Q: What chemical problem does this site pose for a binder?

A: The target, an Hpt domain-containing protein from a Gemmatimonadaceae bacterium, presents a helical face where greasy side chains lie among charged and polar ones. A binder has to cover the greasy parts while accommodating their neighbors. The structures and binding outcomes here all come from computation, not measurement.

Q: The target sequence is: MTDSQNAEPGDSAEQSATDDAALGRLRRFGGGKLLDEMIGLFVSTAPDRIQAARTGVDTANVAAAEMALHSLKSSSAQLGAMQMQRLSERGEQLARSGTLDGVDRIVADLEEEFARVQTWLGRSRTVEAK

The starting design, an 86-residue minibinder, is: MSRRRRRRKLRKLIRLIDRELEKREKSGKMPPEVEWEREFFGELIRAYRDSGSEEKMDEIMEYIASAFAEFTGIDEEEFKRELEEQ

Computed backbone of the complex, before any changes:
């Protein structure tokens, strides 16, 4: 297999940062009410989990970092924040292997991606409210 | 599947979800995860009950079971088989 299939636009397209299908599924299941409730919960709780991961890194607490990243991985996947899911999974795997090397960068990337996710979720709620 | 069988399957699923969430809450290790998953599953169960079509009910049930298996790390197909047992 060549680099073009593993690292090229096809892989990037399949690994988009956000997944509208996840939000569509929630809307299909329980309408705008379900979607708004889950978006609200994610926005209100994700910063605490990102902060818990950062605290784990800052205090060299591998177990705490792993726990926070595991939690963030699940909620991110269920809501469609797929880049956050991938970052969280990567950090969780590193922490599980006994190292925090590189996890500080992952947490920084999570902070940046969360800002982008909030914009995406806000756009999705605006369309639903119409 | 009959409405009675669907209701029985849902009750079993709710019991399993509640048991798992209670276990994790009592452990004290992952309170934020328990809060998220409790709301997530609760809203999906509500959507299941409010569904107006058997096709949507089956789709939601399938999704809840898959999400629960992923959440707990159990084998998805084995779990779905257990849900069909009385």
């Amino acid at each position: 297999m060549t680099d073009s299939q593993n690292a090229e636009p096809g892989d990037s397209a399949e690994q988009s940062a956000t997944d509208d299908a996840a939000l569509g599924r929630l809307r299909r299941f329980g309408g705008g009410k379900l979607l708004d409730e889950m978006i609200g919960l994610f926005v209100s709780t994700a910063p605490d989990r990102i902060q818990a991961a950062r605290t784990g890194v800052d205090t060299a607490n591998v177990a705490a970092a792993e726990m926070a990243l595991h939690s963030l991985k699940s909620s991110s996947a269920q809501l469609g924040a797929m880049q956050m899911q991938r970052l969280s999974e990567r950090g969780e795997q590193l922490a599980r292997s006994g190292t925090l090397d590189g996890v500080d960068r992952i947490v920084a990337d999570l902070e940046e991606e969360f800002a982008r996710v909030q914009t995406w979720l806000g756009r999705s709620r605006t369309v639903e409210a119409k | 599947m009959s409405r009675r069988r669907r209701r029985r399957k849902l009750r079993k699923l709710i019991r399993l979800i509640d048991r798992e969430l209670e276990k994790r809450e009592k452990s004290g290790k992952m309170p934020p995860e328990v809060e998220w998953e409790r709301e997530f599953f609760g809203e999906l169960i509500r959507a299941y009950r409010d569904s107006g079509s058997e096709e949507k009910m089956d789709e939601i049930m399938e999704y809840i079971a898959s999400a629960f298996a992923e959440f707990t790390g159990i084998d998805e197909e084995e779990f779905k088989r257990e849900l069909e047992e009385q």

Each variant builds on the best design so far, the parent sequence. Is binding predicted to survive K56I intact?

A: Yes, and it improves. Lys56, in the binder's third helix, only grazes the target's Arg28, whereas isoleucine packs against both Arg28 and Phe29. A branched hydrocarbon probably suits the aromatic ring and arginine's nonpolar stem better than another positive charge does. K56I joins the parent sequence.

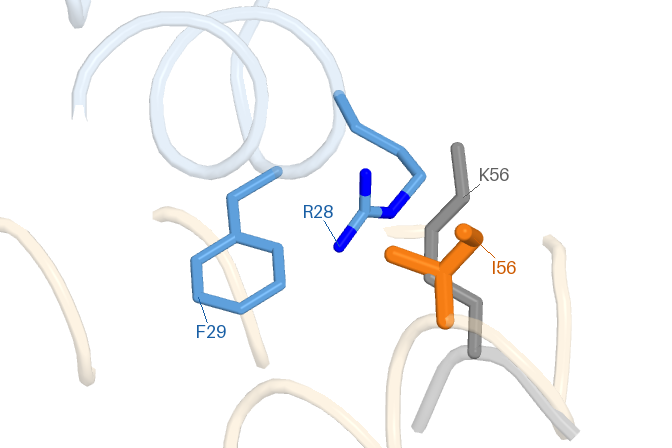
K56I beside the target's Arg28 and Phe29, with the old side chain gray, the new one orange and target residues blue. The close-ups each come from a single predicted structure, whose polar contacts are dashed; only those that persist from model to model count as bonds in the text.

Q: Is F71L a predicted upgrade?

A: No, more of a sidegrade. The binder's Phe71, also in the third helix, just brushes the target's His70, and leucine makes no lasting contact. There seems to be little to lose here. The parent sequence keeps phenylalanine.

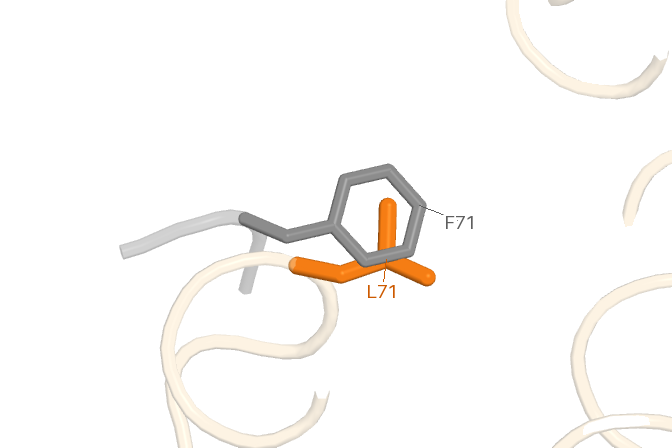
F71L, with no target residue near enough to draw.

Q: Is modelled binding worse or better with I56L?

A: Worse. Leucine still packs on the target's Phe29 but loses Arg28. New contacts elsewhere, including a salt bridge from the binder's Glu33 to the target's Arg49, do not compensate. Since leucine and isoleucine are isomers, the position of the branch probably matters. Ile56 stays.

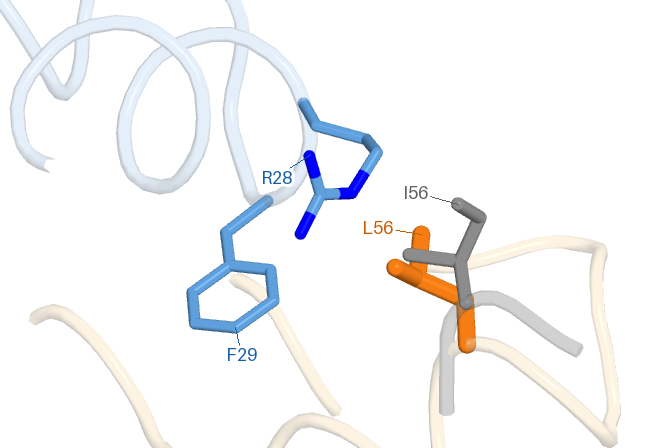
I56L beside the target's Arg28 and Phe29.

Q: Does predicted binding come through E37L/L44M intact?

A: No, it weakens sharply, and the variant has no reliable docked position. Both changes fall in the binder's second helix, where Glu37 hydrogen-bonds to the target's Ser74 and Gln78, and Leu44 packs on its Phe29. Leucine cannot make those hydrogen bonds, and methionine is longer and more flexible than leucine, but the paired changes cannot be judged separately. Neither is kept.

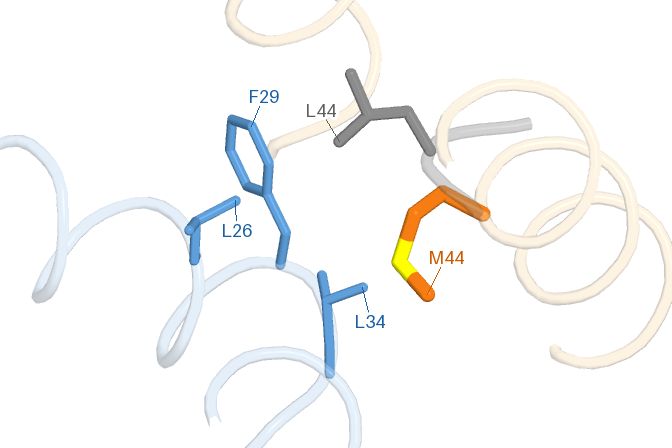
L44M, with the variant overlaid on the parent's pose, near the target's Leu26, Phe29 and Leu34.

Q: Should we expect an upgrade from I56E?

A: No, a large downgrade is predicted. Glutamate might look like a partner for the target's Arg28, but it scarcely reaches that residue and gives up isoleucine's packing on Phe29. This spot appears to reward nonpolar contact over an opposite charge, so Ile56 remains.

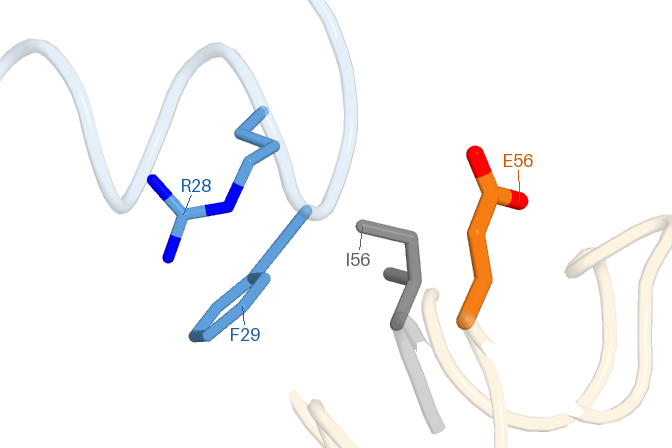
I56E beside the target's Arg28 and Phe29.

Q: Is computed binding worse or better with A47L?

A: Much worse. Ala47, in the binder's second helix, lightly touches the target's Phe29 and Leu34. Leucine packs on Gly30 and Leu34, but the binder's Ile56 loses its hold on Arg28. The extra bulk may wedge the surfaces apart nearby. Alanine stays.

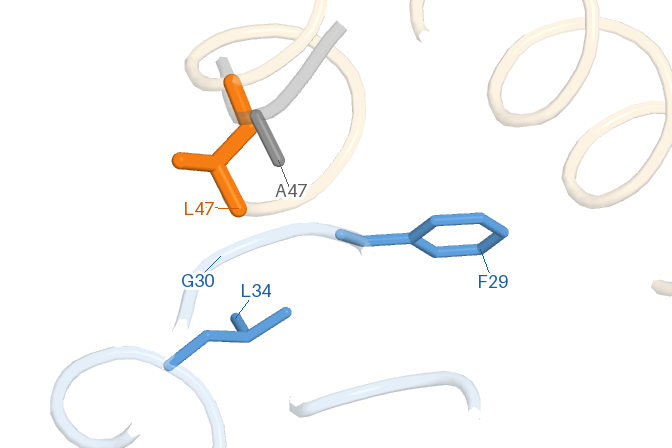
A47L among the target's Phe29, Gly30 and Leu34.

Q: Is binding expected to withstand F40H?

A: No, it weakens greatly, and no convincing pose emerges. The binder's Phe40 projects from the second helix onto the target's Met38 and Gln78. Histidine retains a ring, but a smaller, more polar one, which is probably a poor cover for methionine. The change is dropped.

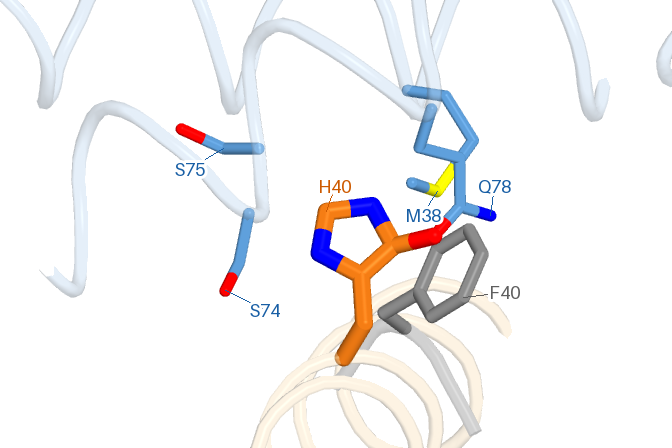
F40H near the target's Met38, Ser74, Ser75 and Gln78.

Q: Does L44V count as an upgrade in the predictions?

A: No, a steep downgrade, with the binder's placement left uncertain. Its Leu44 packs on the target's Phe29. Valine is shorter and less comfortable in a helix, so either lost reach or poorer helix formation could be responsible. Being hydrophobic is apparently not enough, and leucine stays.

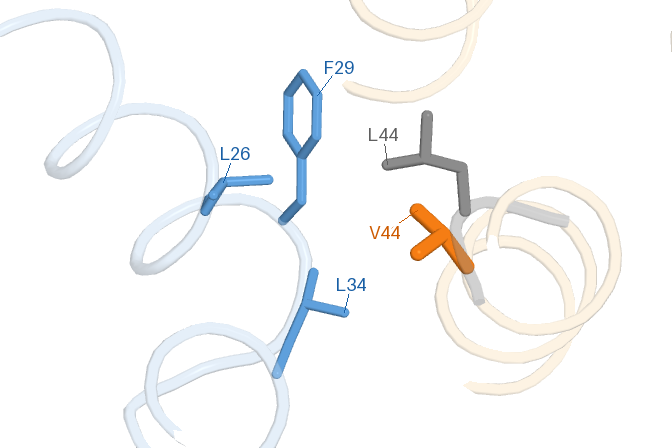
L44V, with the variant overlaid on the parent's pose, near the target's Leu26, Phe29 and Leu34.

Q: Is the binding forecast worse or better with Y63K?

A: Far worse, and the complex cannot be placed with confidence. Tyr63, in the binder's third helix, lies against the target's Arg25 and Phe29. An aromatic face suits both, whereas lysine removes that surface and would bring positive charge toward an arginine. Either could explain the loss. Tyrosine is retained.

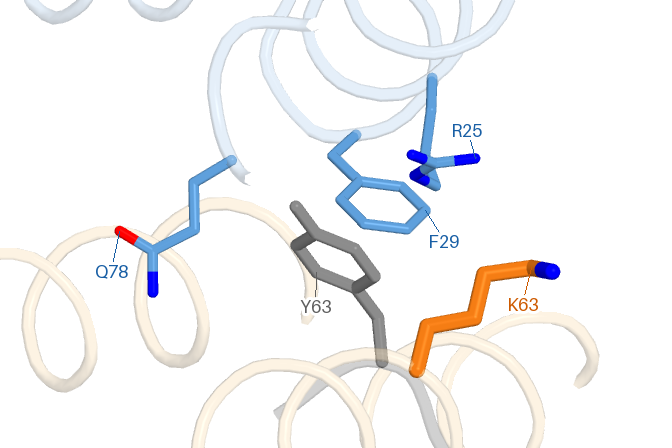
Y63K, with the variant overlaid on the parent's pose, near the target's Arg25, Phe29 and Gln78.

Q: Does modelled binding survive K29Y/A47R intact?

A: No, it falls a long way. At binder loop position 29, tyrosine merely skims the target's Met67, as lysine does. Arg47 packs on the target's Leu34 and forms a salt bridge with its Glu37, but loses alanine's light touch on Phe29. Crowding at 47 would fit the A47L result, although the loop change may contribute. Both are discarded.

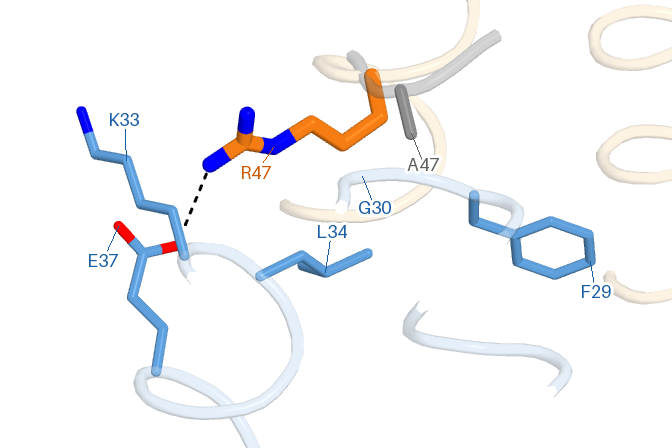
A47R near the target's Phe29, Gly30, Lys33, Leu34 and Glu37.

Q: Is R24S computed to be an upgrade?

A: No, it is about level. Neither arginine nor serine at this position in the binder's first helix keeps a contact with the target, which probably explains the indifference. The parent sequence is unchanged.

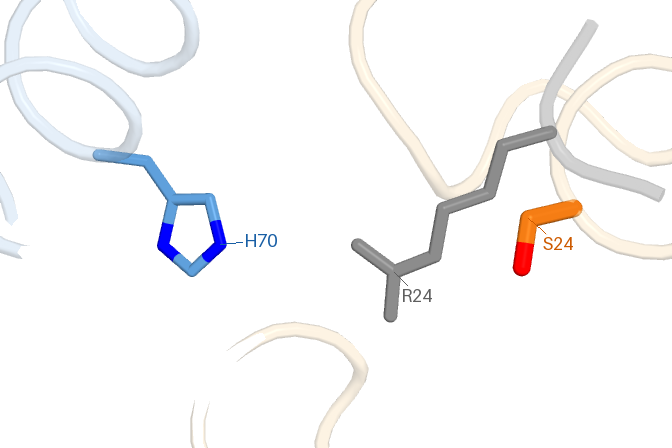
R24S with the target's His70.

Q: Is predicted binding worse or better with E43Y/E59R?

A: Much worse. The binder's Glu43, in the second helix, packs on the target's Met38 and Glu37, despite sharing the latter's charge. Its Glu59, in the third helix, forms a salt bridge with Arg28 and packs on Phe29. In the variant the binder sits differently: Tyr43 meets Met38, Leu41, Ser75 and Gln78, while Arg59 holds nothing. Turning a salt bridge into a repulsion is a plausible cause, but it is not tested alone. Neither change is kept.

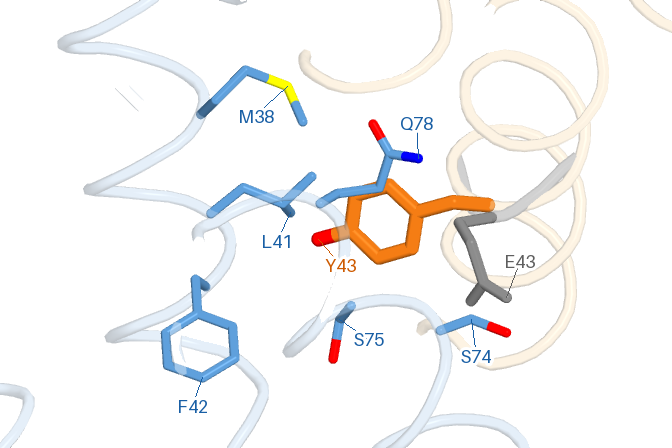
E43Y, with the parent overlaid on the variant's pose, near the target's Met38, Leu41, Phe42, Ser74, Ser75 and Gln78.

Q: Is binding predicted to stay intact with E33R?

A: Yes, intact. The binder's Glu33, early in the second helix, packs on and hydrogen-bonds to the target's His70. Arginine gives that up and only grazes Arg49. The contacts do not explain why this costs so little, though it suggests the His70 bond is dispensable. With no gain, Glu33 stays.

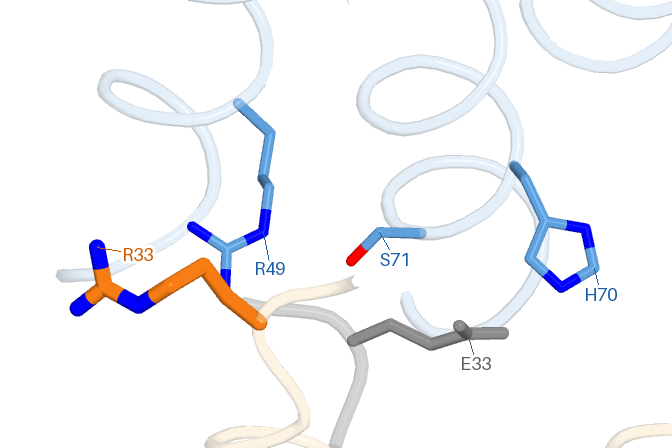
E33R near the target's Arg49, His70 and Ser71.

Q: Do the predictions make I56A/Y63H an upgrade?

A: No, a downgrade. Ala56 lacks isoleucine's contacts with the target's Arg28 and Phe29. His63 preserves tyrosine's packing on Arg25 and Phe29 and adds a hydrogen bond to Gln78. The lost packing at 56 fits the other results there, but histidine's own effect remains unknown. The pair is set aside.

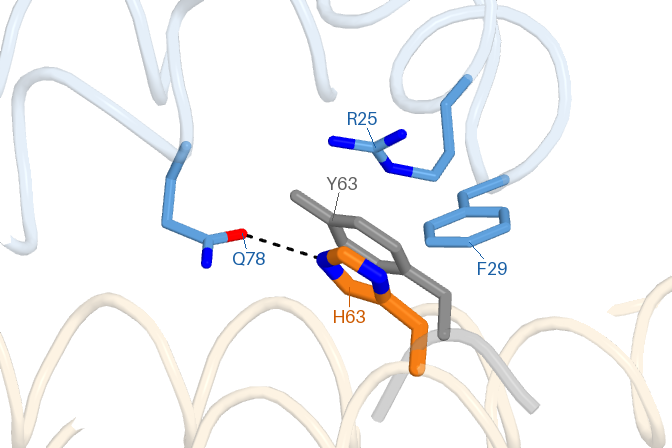
Y63H near the target's Arg25, Phe29 and Gln78.

Q: Is binding expected to be worse or better with W36Y?

A: Better. Trp36, in the binder's second helix, packs on the target's Met38, Leu41, Phe42, Ser75 and Leu79. Tyrosine keeps Leu41, Ser75 and a hydrogen bond to Gln78, while trading the others for Thr45 and Arg49. A smaller ring with a hydroxyl may suit this partly polar patch, though the contacts alone do not settle why. W36Y enters the parent sequence.

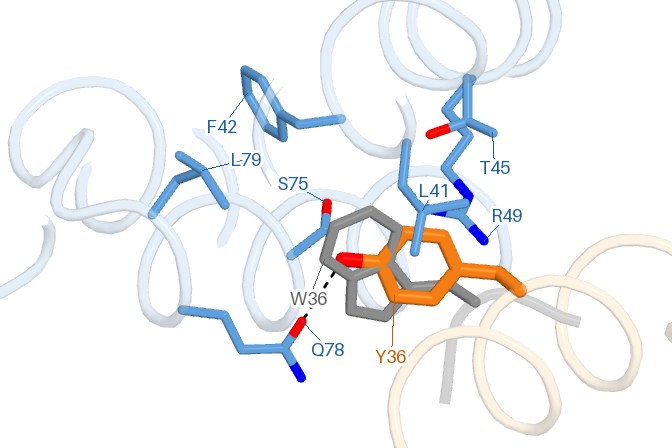
W36Y among the target's Leu41, Phe42, Thr45, Arg49, Ser75, Gln78 and Leu79.

Q: Does computed binding survive E37N/E43L intact?

A: Yes, and it improves. In this parent sequence, the binder's Glu37 only brushes the target's Ser74 and Gln78, and asparagine makes no lasting contact. Leu43 packs on the target's Glu37 and Met38 as glutamate does, but without putting two negative charges together. That relief is a likely explanation, although neither change is isolated. Both are carried forward.

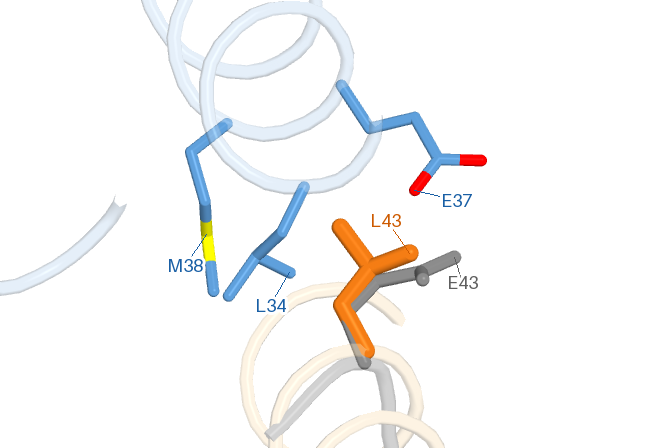
E43L beside the target's Leu34, Glu37 and Met38.

Q: Is D50E an upgrade in modelled binding?

A: No, a sidegrade. The change lengthens an acidic side chain at the end of the binder's second helix, and neither version steadily engages the target. Asp50 remains.

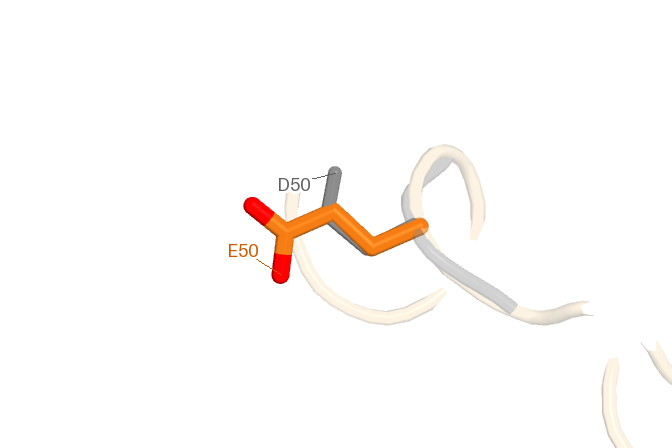
D50E, with no target residue near enough to draw.

Q: Is predicted binding worse or better with S51Q?

A: Neither; it is essentially unchanged. Ser51, in a binder loop, has no persistent target contact, while glutamine reaches the backbone of the target's Phe29 with a hydrogen bond. That bond may only replace one to water. Serine stays.

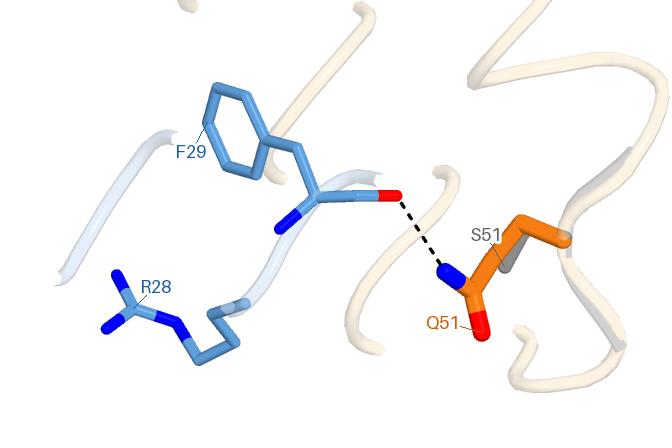
S51Q near the target's Arg28 and Phe29.

Q: Which design comes out best overall?

A: The one carrying W36Y/E37N/E43L/K56I. It is predicted to bind far better than the starting design, with a confidently modelled interface.

Its sequence is: MSRRRRRRKLRKLIRLIDRELEKREKSGKMPPEVEYNREFFGLLIRAYRDSGSEEIMDEIMEYIASAFAEFTGIDEEEFKRELEEQ

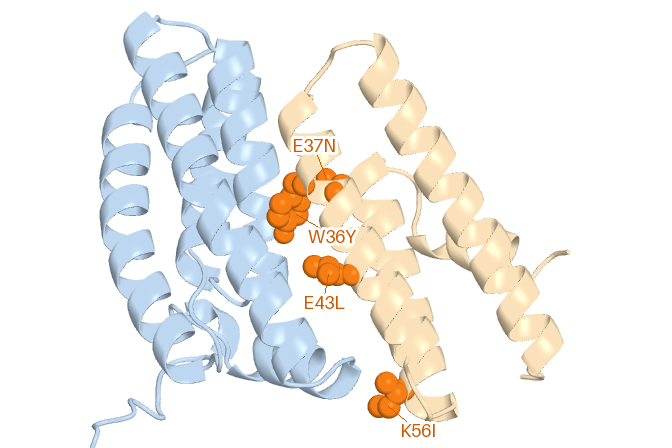
The whole final complex, with the target pale blue, the binder pale orange and side chains that differ from the start as orange spheres.

Q: What does this target want from a binder?

A: The predictions favor close, well-shaped packing on two patches. Around the target's Arg25, Arg28 and Phe29, the binder's third helix supplies Ile56, Glu59, Ile60 and Tyr63. Isoleucine is preferred at 56 over lysine, leucine or glutamate, and an aromatic ring at 63 over lysine. The acid at 59 pairs with Arg28.

Around the target's Met38, Leu41 and Gln78, the second helix supplies the other patch's cover. The predictions favor tyrosine at 36, phenylalanine at 40 and leucine at 44, which rests on Met38 in the final model. An uncharged leucine at 43 suits the neighboring target Glu37, though it is tested only together with the binder's Asn37.

The predictions argue against bulk at binder position 47, a polar ring at 40, valine at 44 and, less certainly, positive charge at 59. The changes at 24, 33, 50, 51 and 71 make little difference. At this site, an added salt bridge or hydrogen bond is no assurance of better predicted binding, especially when nonpolar packing is lost with it.